# An antibody Fv against Klebsiella NPr

The starting design is an antibody Fv whose heavy and light chain loops rest against helices and neighbouring loops of the Klebsiella phosphocarrier protein NPr.

Target: MSYLQAYIRIRNPSGLHARPAAQLVKTVKALDFPVEIAHTRHPERFVNAGSLMKLLSLGVSRGDEIIVRLPAGKEVEMVNLQALINAGLGEYID

Starting design: VH: QVQLQQSGPRLVRPSQTLSLTCAISGDSVSSTTVAWSWIRQSPSRGLEWLGRTVYQSSWRNYYAVSVKSRITVNPDTSRNQFTLQLNSVTPEDTALYYCARLVFDDEEDVFFDYWGQGTLVTVSS VL: QSALTQPASVSGSPGQSITISCTGTSSYDIANQFISWYQQHPDKAPKVLLYDDDKRSSGVSSRFSGSKSGNTASLTISGLQAEDQADYHCSSLEGLDTQVFGGGTKLTVL

The predicted pose of the binder on its target:
């Protein structure tokens, strides 16, 4: 299967925990296709970003980098997802 | 219907290991949508989370900083249960111990929905 | 030394409303954390009332409501009944390795 990938640095004070994690799950669940995320510490270990428990298990802290992957052909959705994540997923970012 | 049944000794001597078991019915200890937790309650500290085990591709354990050096939580898939071991106990470990299921409801919401009946453990000479 | 502060006790008369607060510290901010509330009658295990700050668990009366503003979460019980006399605990979760309970609040119905 072909994928789009993007590297995103997480600037949230909460990392990908708490409500930012839940907001990402909610966004991903509204999509008609899977979104997967890996921590760059273990870049071969992708999890389904539609699961709060799986996201929390990645242990993504403030300043860490993630890899987001989507199916090929979802370029617009990737841009939108990157924008949402970079805006802080409902959490204030300095 | 999920039920959590606790067992284990009620009196433990200082410096020994406190061991408790939580047997699960109505769910699997290897469920990937929940976490299995130990919580204790004392008059001086109220409710205090101790640790949890969760199955996410492998077993993962998480422990409270205050007990991290002394605690082990072990799943047992063959008996569908999980255990608490707390080493080197002191009288300050005297408490009412609960096991509880932490639910990740539809991947969005998190709370303890089922609790064991509680086991009062006294640490005394 | 819980990072969540609750009043030790509150009281009210039948039919009145009361509010129980749960406040983080400057170093433990709960604005973006998962907050849940538990009721505990004497000699019983806690039972979840609210989760995700304000969502009621199945079978919980609409007399129980929750809110959160900044670093303070609140449980409000309207139309107090004798059966509401119990201990109430807030809890916060940030990640799988972080779970905190408040010190608990004893509610007396006069």
């Amino acid at each position: 299967m072909s994928y789009l990938q993007a590297y995103i640095r997480i600037r949230n004070p909460s990392g990908l925990h708490a409500r930012p994690a839940a907001q990402l799950v909610k966004t991903v669940k509204a999509l008609d296709f899977p979104v997967e995320i890996a921590h760059t510490r273990h870049p071969e270990r992708f999890v389904n970003a539609g699961s709060l428990m799986k996201l929390l298990s990645l242990g993504v802290s403030r300043g860490d980098e993630i890899i987001v992957r989507l199916p090929a052909g979802k370029e617009v959705e990737m841009v939108n997802l990157q924008a949402l994540i970079n805006a802080g997923l409902g959490e204030y970012i300095d | 219907q999920v039920q959590l049944q606790q067992s284990g000794p009620r009196l433990v001597r200082p410096s020994q290991t406190l061991s408790l078991t939580c047997a699960i019915s109505g769910d699997s200890v290897s469920s990937t949508t929940v976490a299995w937790s130990w919580i204790r309650q004392s008059p001086s500290r109220g409710l205090e989370w101790l640790g949890r085990t969760v199955y996410q591709s492998s077993w993962r354990n998480y422990y409270a900083v205050s007990v991290k050096s002394r605690i082990t939580v072990n799943p047992d898939t063959s008996r569908n249960q999980f255990t608490l071991q707390l080493n080197s106990v002191t009288p300050e470990d005297t408490a009412l111990y609960y096991c509880a299921r932490l639910v990740f409801d539809d991947e969005e919401d998190v709370f303890f929905d089922y609790w064991g009946q509680g086991t009062l453990v006294t640490v005394s000479s | 030394q819980s990072a969540l502060t609750q009043p030790a006790s509150v009281s009210g008369s039948p039919g009145q409303s009361i509010t129980i607060s749960c406040t983080g510290t400057s170093s433990y901010d709960i604005a973006n954390q998962f907050i849940s509330w538990y009721q505990q009658h004497p000699d019983k295990a806690p039972k979840v009332l609210l989760y995700d700050d304000d969502k009621r668990s199945s079978g919980v009366s609409s007399r129980f409501s929750g809110s959160k503003s900044g670093n303070t979460a609140s449980l409000t019980i309207s139309g107090l009944q004798a059966e509401d006399q119990a201990d109430y605990h807030c809890s916060s979760l940030e990640g799988l390795d972080t779970q905190v309970f408040g010190g608990g609040t004893k509610l007396t119905v006069l």

Numbering is sequential along each chain. Antibody residues are marked heavy or light, and unmarked residues belong to the target.

Heavy Val54, Gln56 and Phe104 gather around the target's Met53, while light Phe34 and Leu96 cover a largely nonpolar surface that includes Ala18, Leu52 and Leu56. Light Asp52 and Asp53 pair with the positive charge of Arg19. All structures and binding changes here are computed predictions, not measurements. Each round mutates the reference, meaning the best design so far.

## CDR-H3 and the light chain around Arg19

Round 1. Would heavy E107D + light Q33N be considered an affinity-maturing change?

Result: Yes, predicted affinity rises. Heavy Glu107 lies against Lys29, whereas the shorter aspartate meets Ser51. Light Asn33, like the glutamine, only grazes Ala18 and Arg19, but light Asn32 now packs against Arg19. Either shortening may improve the fit, and both enter the reference.

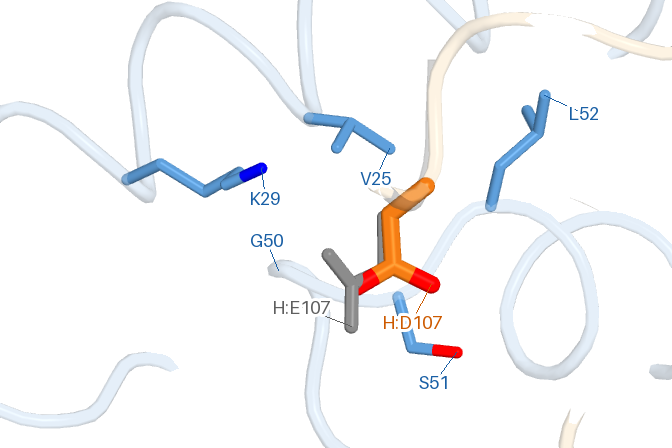
Heavy E107D near Lys29 and Ser51, with the old side chain gray, the new one orange and target residues blue. These views use one predicted model apiece and draw its polar contacts as dashes; the text goes by what most predictions agree on, which may be fewer bonds.

Round 2. Good or bad for binding: heavy D106E + light F34W + light E94G?

Result: Very bad, as modelled. In the reference, heavy Asp106 bonds to Lys29, light Phe34 covers Ala18, Ala22 and Leu52, and light Glu94 pairs backbones with Ala18. The variant cannot be placed reliably, so its contacts offer no explanation.

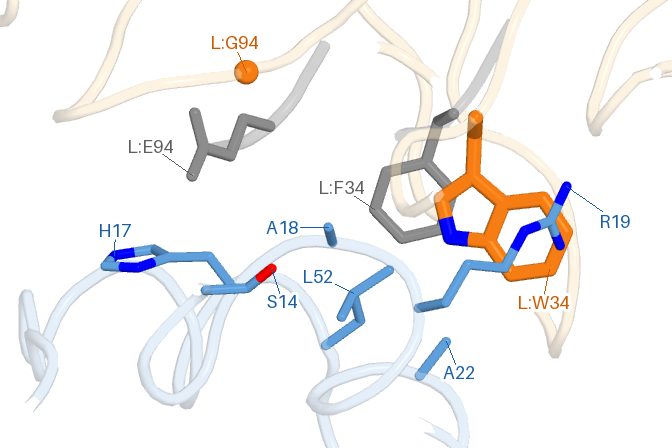
Light F34W + E94G near Ala18, Ala22 and Leu52, with the variant laid onto the reference pose.

Round 3. What is the binding outcome of heavy F104H + D107E?

Result: Impaired predicted binding. Heavy Phe104 spans Leu52, Met53 and Leu56, but histidine keeps only Met53, and the restored glutamate meets Lys26. Heavy Val54 and Asp106 also lose contacts. A polar ring probably suits this greasy patch less well, though neither mutation is tested alone.

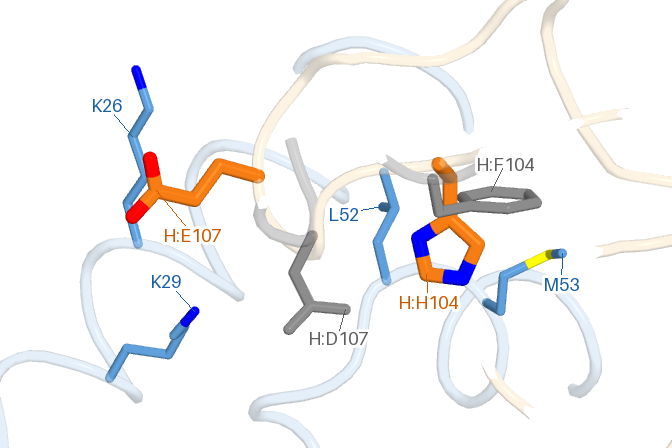
Heavy F104H + D107E near Lys26, Leu52 and Met53, with the old binder laid onto the new pose.

Round 4. Light D52Y: keep or toss, binding-wise?

Result: Toss; modelled binding worsens. Tyrosine packs against Arg19 and hydrogen-bonds to it, but gives up the aspartate's salt bridge. This arginine appears to prefer an opposite charge to a neutral ring.

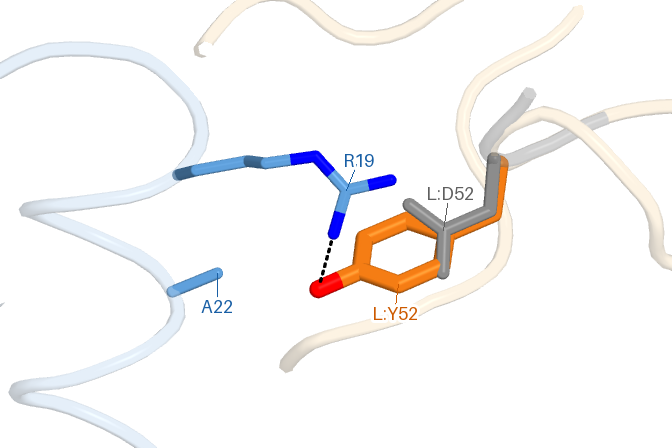
Light D52Y beside Arg19 and Ala22.

## CDR-H2 and the loops facing Ala18

Round 5. Is the heavy S57E variant worth pursuing for binding?

Result: Yes, it is predicted to bind better. Serine has no steady partner, whereas glutamate forms salt bridges with Arg45 and Lys54. Its length and negative charge likely suit this basic patch, where heavy Arg60 adds further positive charge. The mutation joins the reference.

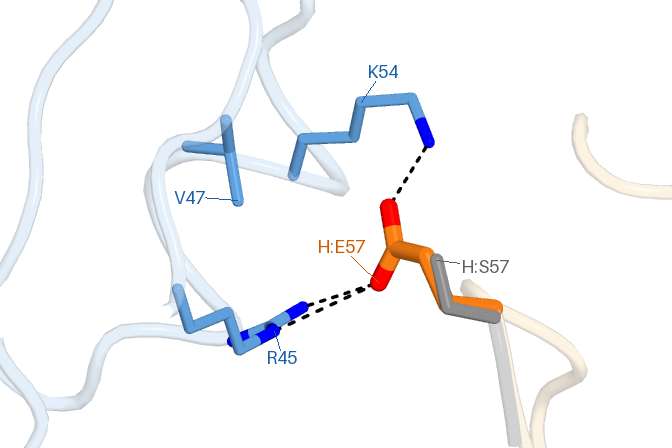
Heavy S57E with Arg45, Val47 and Lys54.

Round 6. Would light N32R + F34S mature affinity?

Result: No, predicted affinity erodes sharply. Light Arg32 gains a salt bridge with Glu91 but abandons the asparagine's backbone bond and packing with Arg19. Serine loses the phenylalanine's hold on Ala18, Arg19, Ala22 and Leu52. The new charge pair apparently cannot repay these combined losses.

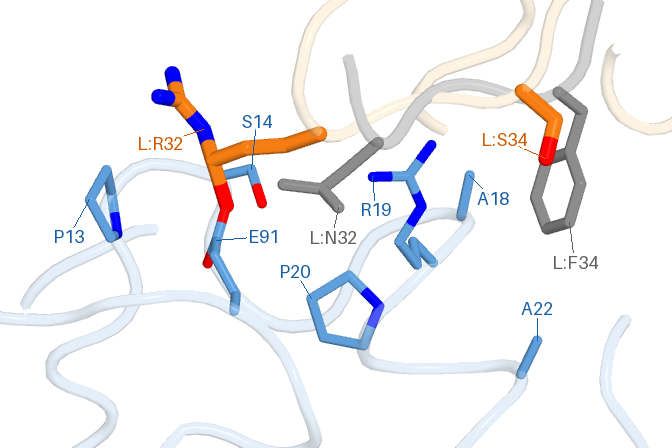
Light N32R + F34S among Ala18, Arg19, Ala22 and Glu91.

Round 7. Good or bad for binding: heavy T33N + heavy Q56I + light E94Y?

Result: Good, by prediction. Light Tyr94 keeps the backbone bond to Ala18, adds packing on Ser14, His17 and Ala18, and hydrogen-bonds to the Ser14 backbone. Heavy Ile56 stays on Met53, although the glutamine's bond and heavy Glu57's bridge to Lys54 disappear. Heavy position 33 remains peripheral. Tyrosine makes the most visible gains, but its share is not isolated. All three enter the reference.

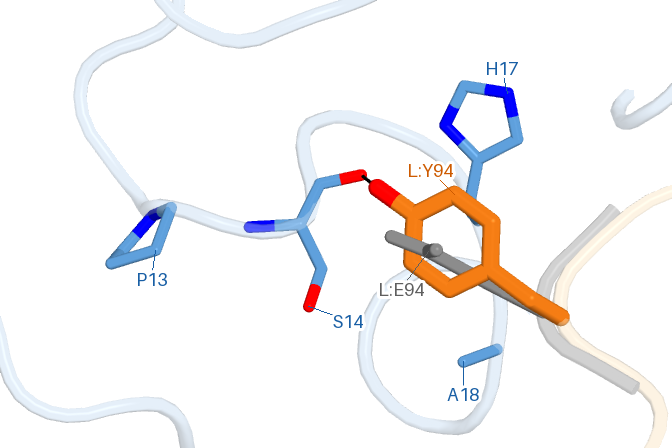
Light E94Y beside Ser14, His17 and Ala18.

Round 8. How does binding fare with heavy V54A?

Result: Predicted binding is about unchanged. Valine presses on Met53 and alanine scarcely reaches it, while heavy Ile56 picks up Ser57. The valine contact seems dispensable, but the reference keeps it.

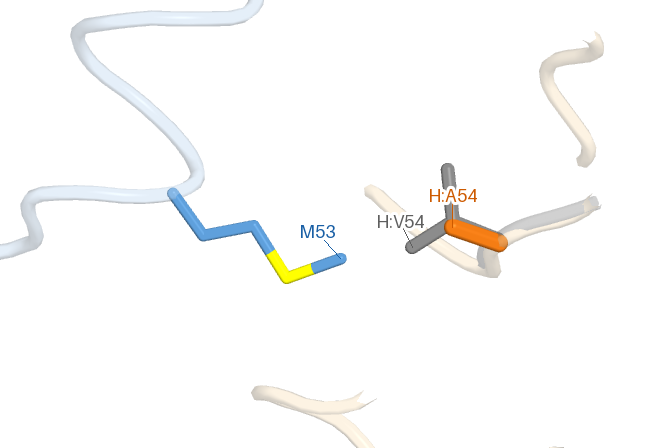
Heavy V54A next to Met53.

## CDR-L3 and its neighbours

Round 9. Light G95S: keep or toss?

Result: Toss; computed binding worsens. Serine loses glycine's faint touch on His17 and Leu56. Light Asn32 also loses its backbone bond to Arg19, and light Phe34 leaves Leu52. Glycine may permit a loop shape that serine disturbs.

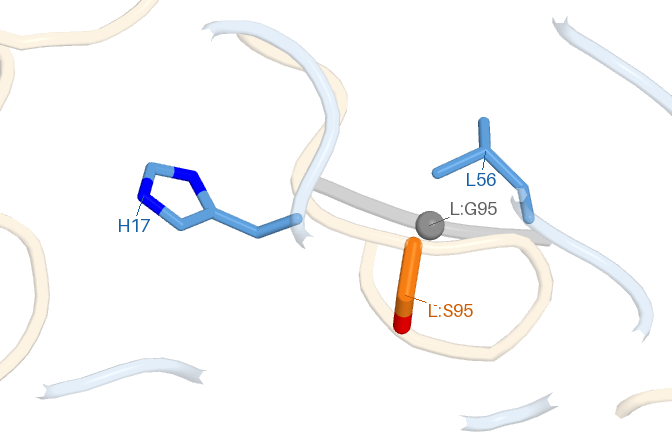
Light G95S near His17 and Leu56.

Round 10. Is light N33F + F34I + Y94R worth pursuing?

Result: No, it is expected to bind worse. Light Phe33 gains packing on His17 and a backbone bond to Arg19, but light Ile34 no longer reaches Ala22 or Leu52, and light Arg94 lets go of Ser14. Losing the established rings plausibly outweighs adding a new one.

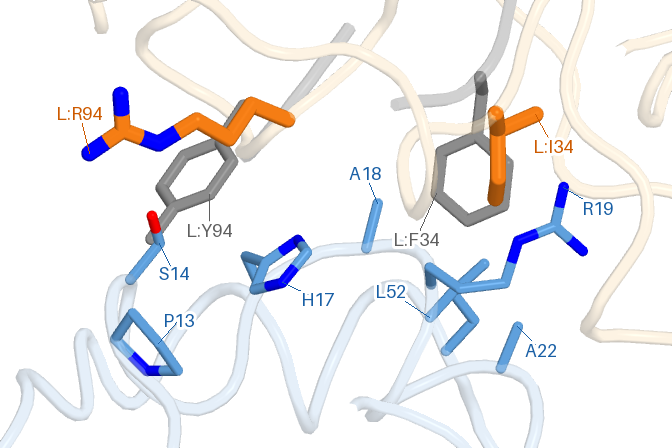
Light F34I + Y94R with Ser14, His17, Ala22 and Leu52.

Round 11. Would light L93F count as affinity-maturing?

Result: No, it erodes predicted affinity. Leucine makes no steady contact, while phenylalanine reaches Ala18 and Leu56. However, light Tyr94 loses its bond to Ser14, light Asn32 its backbone bond to Arg19, and heavy Phe104 its contact with Leu56. The added bulk seems to displace its neighbours.

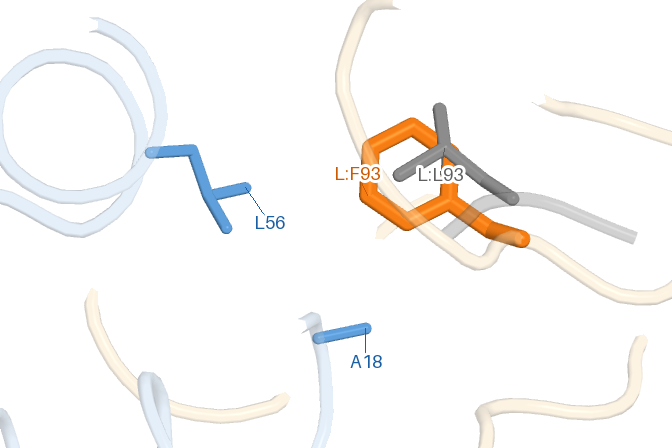
Light L93F beside Ala18 and Leu56.

Round 12. Good or bad for binding: heavy V54T + heavy D106N + light L96Y?

Result: Bad, with a large predicted loss. Heavy Thr54 only brushes Met53, and heavy Asn106 keeps the backbone bond to Lys29 but loses the salt bridge. Light Tyr96 stays on Leu56 and trades Ser57 for Gly59. Heavy Glu57 parts from Arg45, and light Tyr94 from Ser14. Lost charge and extra bulk may both contribute.

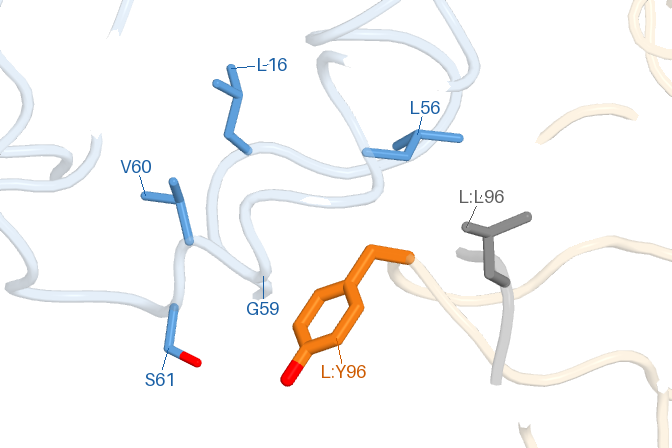
Light L96Y near Leu56 and Gly59, with the old binder laid onto the new pose.

Round 13. What is the binding outcome of light I35V + L93F?

Result: Impaired binding, as modelled. Light position 35 has no steady target contact with either side chain. Light Phe93 again reaches Ala18 and Leu56 while light Tyr94 loses Ser14, so trimming the isoleucine apparently fails to make room for the ring.

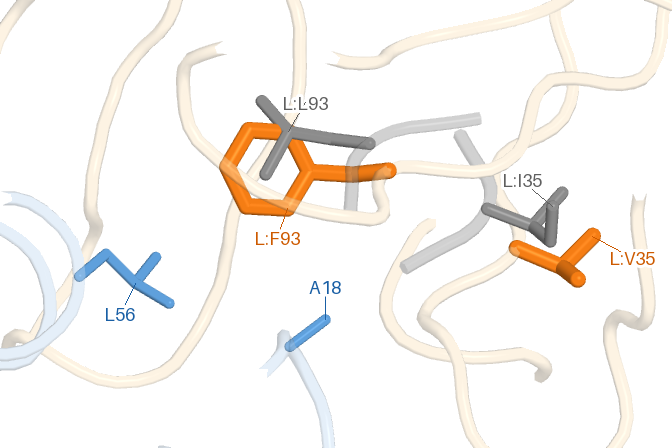
Light I35V + L93F with Ala18 and Leu56.

## The heavy chain rim and CDR-L3

Round 14. Heavy D109S: keep or toss?

Result: Either; predicted binding is essentially unaffected. Neither residue engages the target steadily. Heavy Phe104 slips off Leu56, suggesting that this particular contact matters little by itself. The reference retains aspartate.

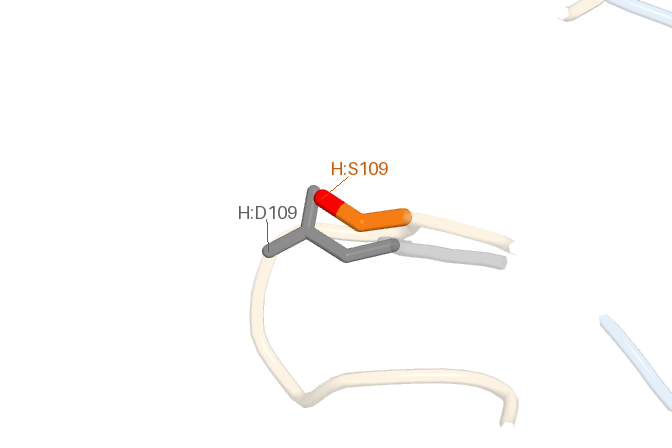
Heavy D109S, with no target residue close enough to draw.

Round 15. Is heavy V29I + light L93F worth pursuing?

Result: No, computed binding is weaker. Heavy position 29 has no steady partner before or after. Light Phe93 once more settles on Ala18 and Leu56, and light Tyr94 loses Ser14 and His17, which supports the crowding explanation.

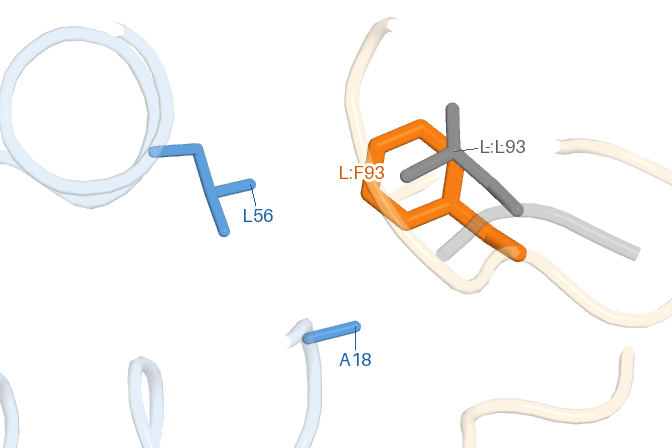
Light L93F near Ala18 and Leu56.

Round 16. Would heavy N33V + I56Q + R60D mature affinity?

Result: No, predicted affinity falls steeply. Heavy Val33 only skims Met53, and heavy Gln56 adds packing on Lys54. Heavy Asp60 removes a positive charge near Arg45 but hardly touches it, and heavy Glu57 switches from Arg45 to Lys54. Light Asn32 also loses its backbone bond to Arg19. These rearrangements may outweigh any relief from repulsion.

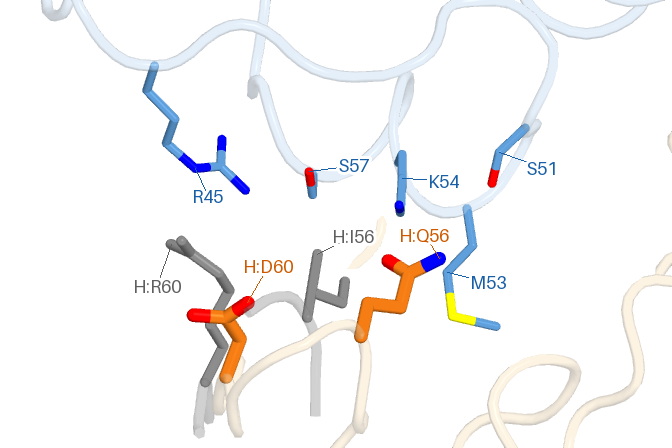
Heavy I56Q + R60D with Arg45, Met53 and Lys54.

Round 17. Good or bad for binding: light L96M?

Result: Bad, by prediction. Methionine keeps Leu56 but exchanges Ser57 for Met53. Heavy Glu57 loses its bridge to Arg45, and light Tyr94 its packing on Ala18. Branched leucine may seat the interface better than the longer, more flexible chain.

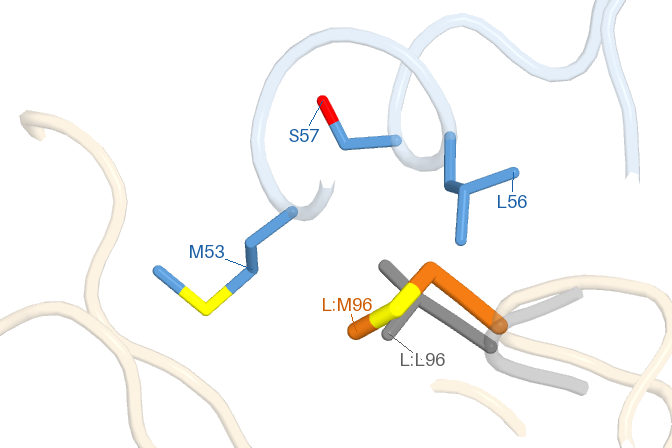
Light L96M among Met53, Leu56 and Ser57.

Round 18. How does binding fare with heavy R60W + heavy E108W + light Y94V?

Result: Predicted binding is greatly impaired. Heavy Trp108 turns a marginal position into packing on Ala18, Leu52 and Leu56, but light Phe34 loses Leu52. Heavy Trp60 merely grazes Arg45, whose bridge to heavy Glu57 breaks, and light Val94 misses Ser14. The new packing seems to come at the expense of established contacts, though no mutation can be singled out.

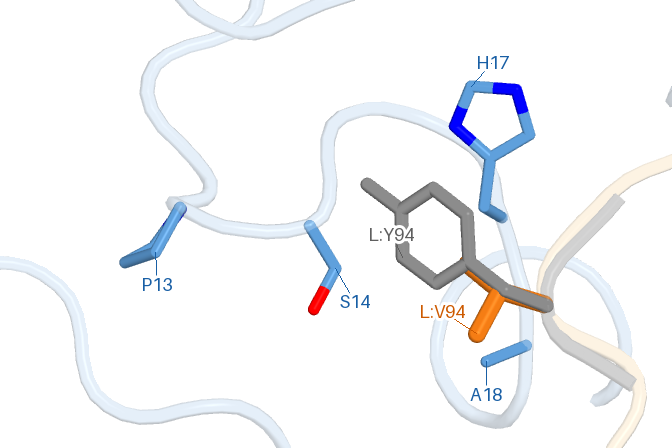
Light Y94V beside Ser14, His17 and Ala18.

## The whole interface

The best design is the reference from round 7, carrying heavy T33N + Q56I + S57E + E107D and light Q33N + E94Y. Its predicted binding is far better than the start's, and its interface is modelled with confidence.

Final design: VH: QVQLQQSGPRLVRPSQTLSLTCAISGDSVSSTNVAWSWIRQSPSRGLEWLGRTVYIESWRNYYAVSVKSRITVNPDTSRNQFTLQLNSVTPEDTALYYCARLVFDDDEDVFFDYWGQGTLVTVSS VL: QSALTQPASVSGSPGQSITISCTGTSSYDIANNFISWYQQHPDKAPKVLLYDDDKRSSGVSSRFSGSKSGNTASLTISGLQAEDQADYHCSSLYGLDTQVFGGGTKLTVL

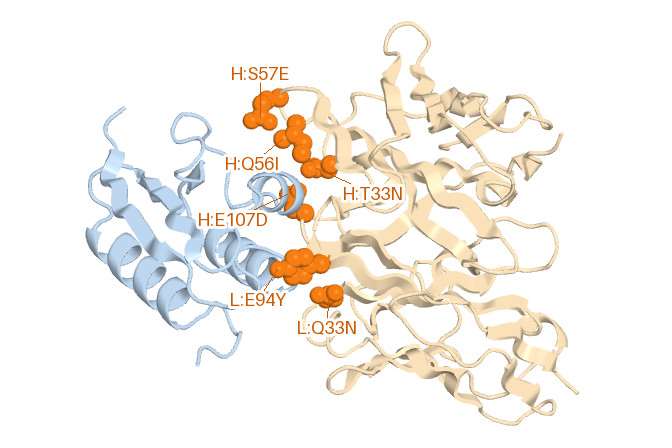
The final complex, with the target pale blue, the binder pale orange and side chains that differ from the start as orange spheres.

What does this target want from a binder? The predictions favor nonpolar cover for Ala18, Ala22, Leu52, Met53 and Leu56, supplied by heavy Phe104, light Phe34 and light Leu96, with light Tyr94 lying along Ser14 and His17. The evidence for these aromatic residues comes from combined mutations. Around this core, the predictions favor acids facing basic residues: light Asp52 at Arg19, heavy Glu57 at Arg45 and, less certainly, heavy Asp106 at Lys29.

Heavy positions 54 and 109 tolerate smaller side chains. The predictions argue against tyrosine at light 52, phenylalanine at light 93, serine for light Gly95 and methionine for light Leu96, and more broadly against new contacts that dislodge the existing packing and salt bridges.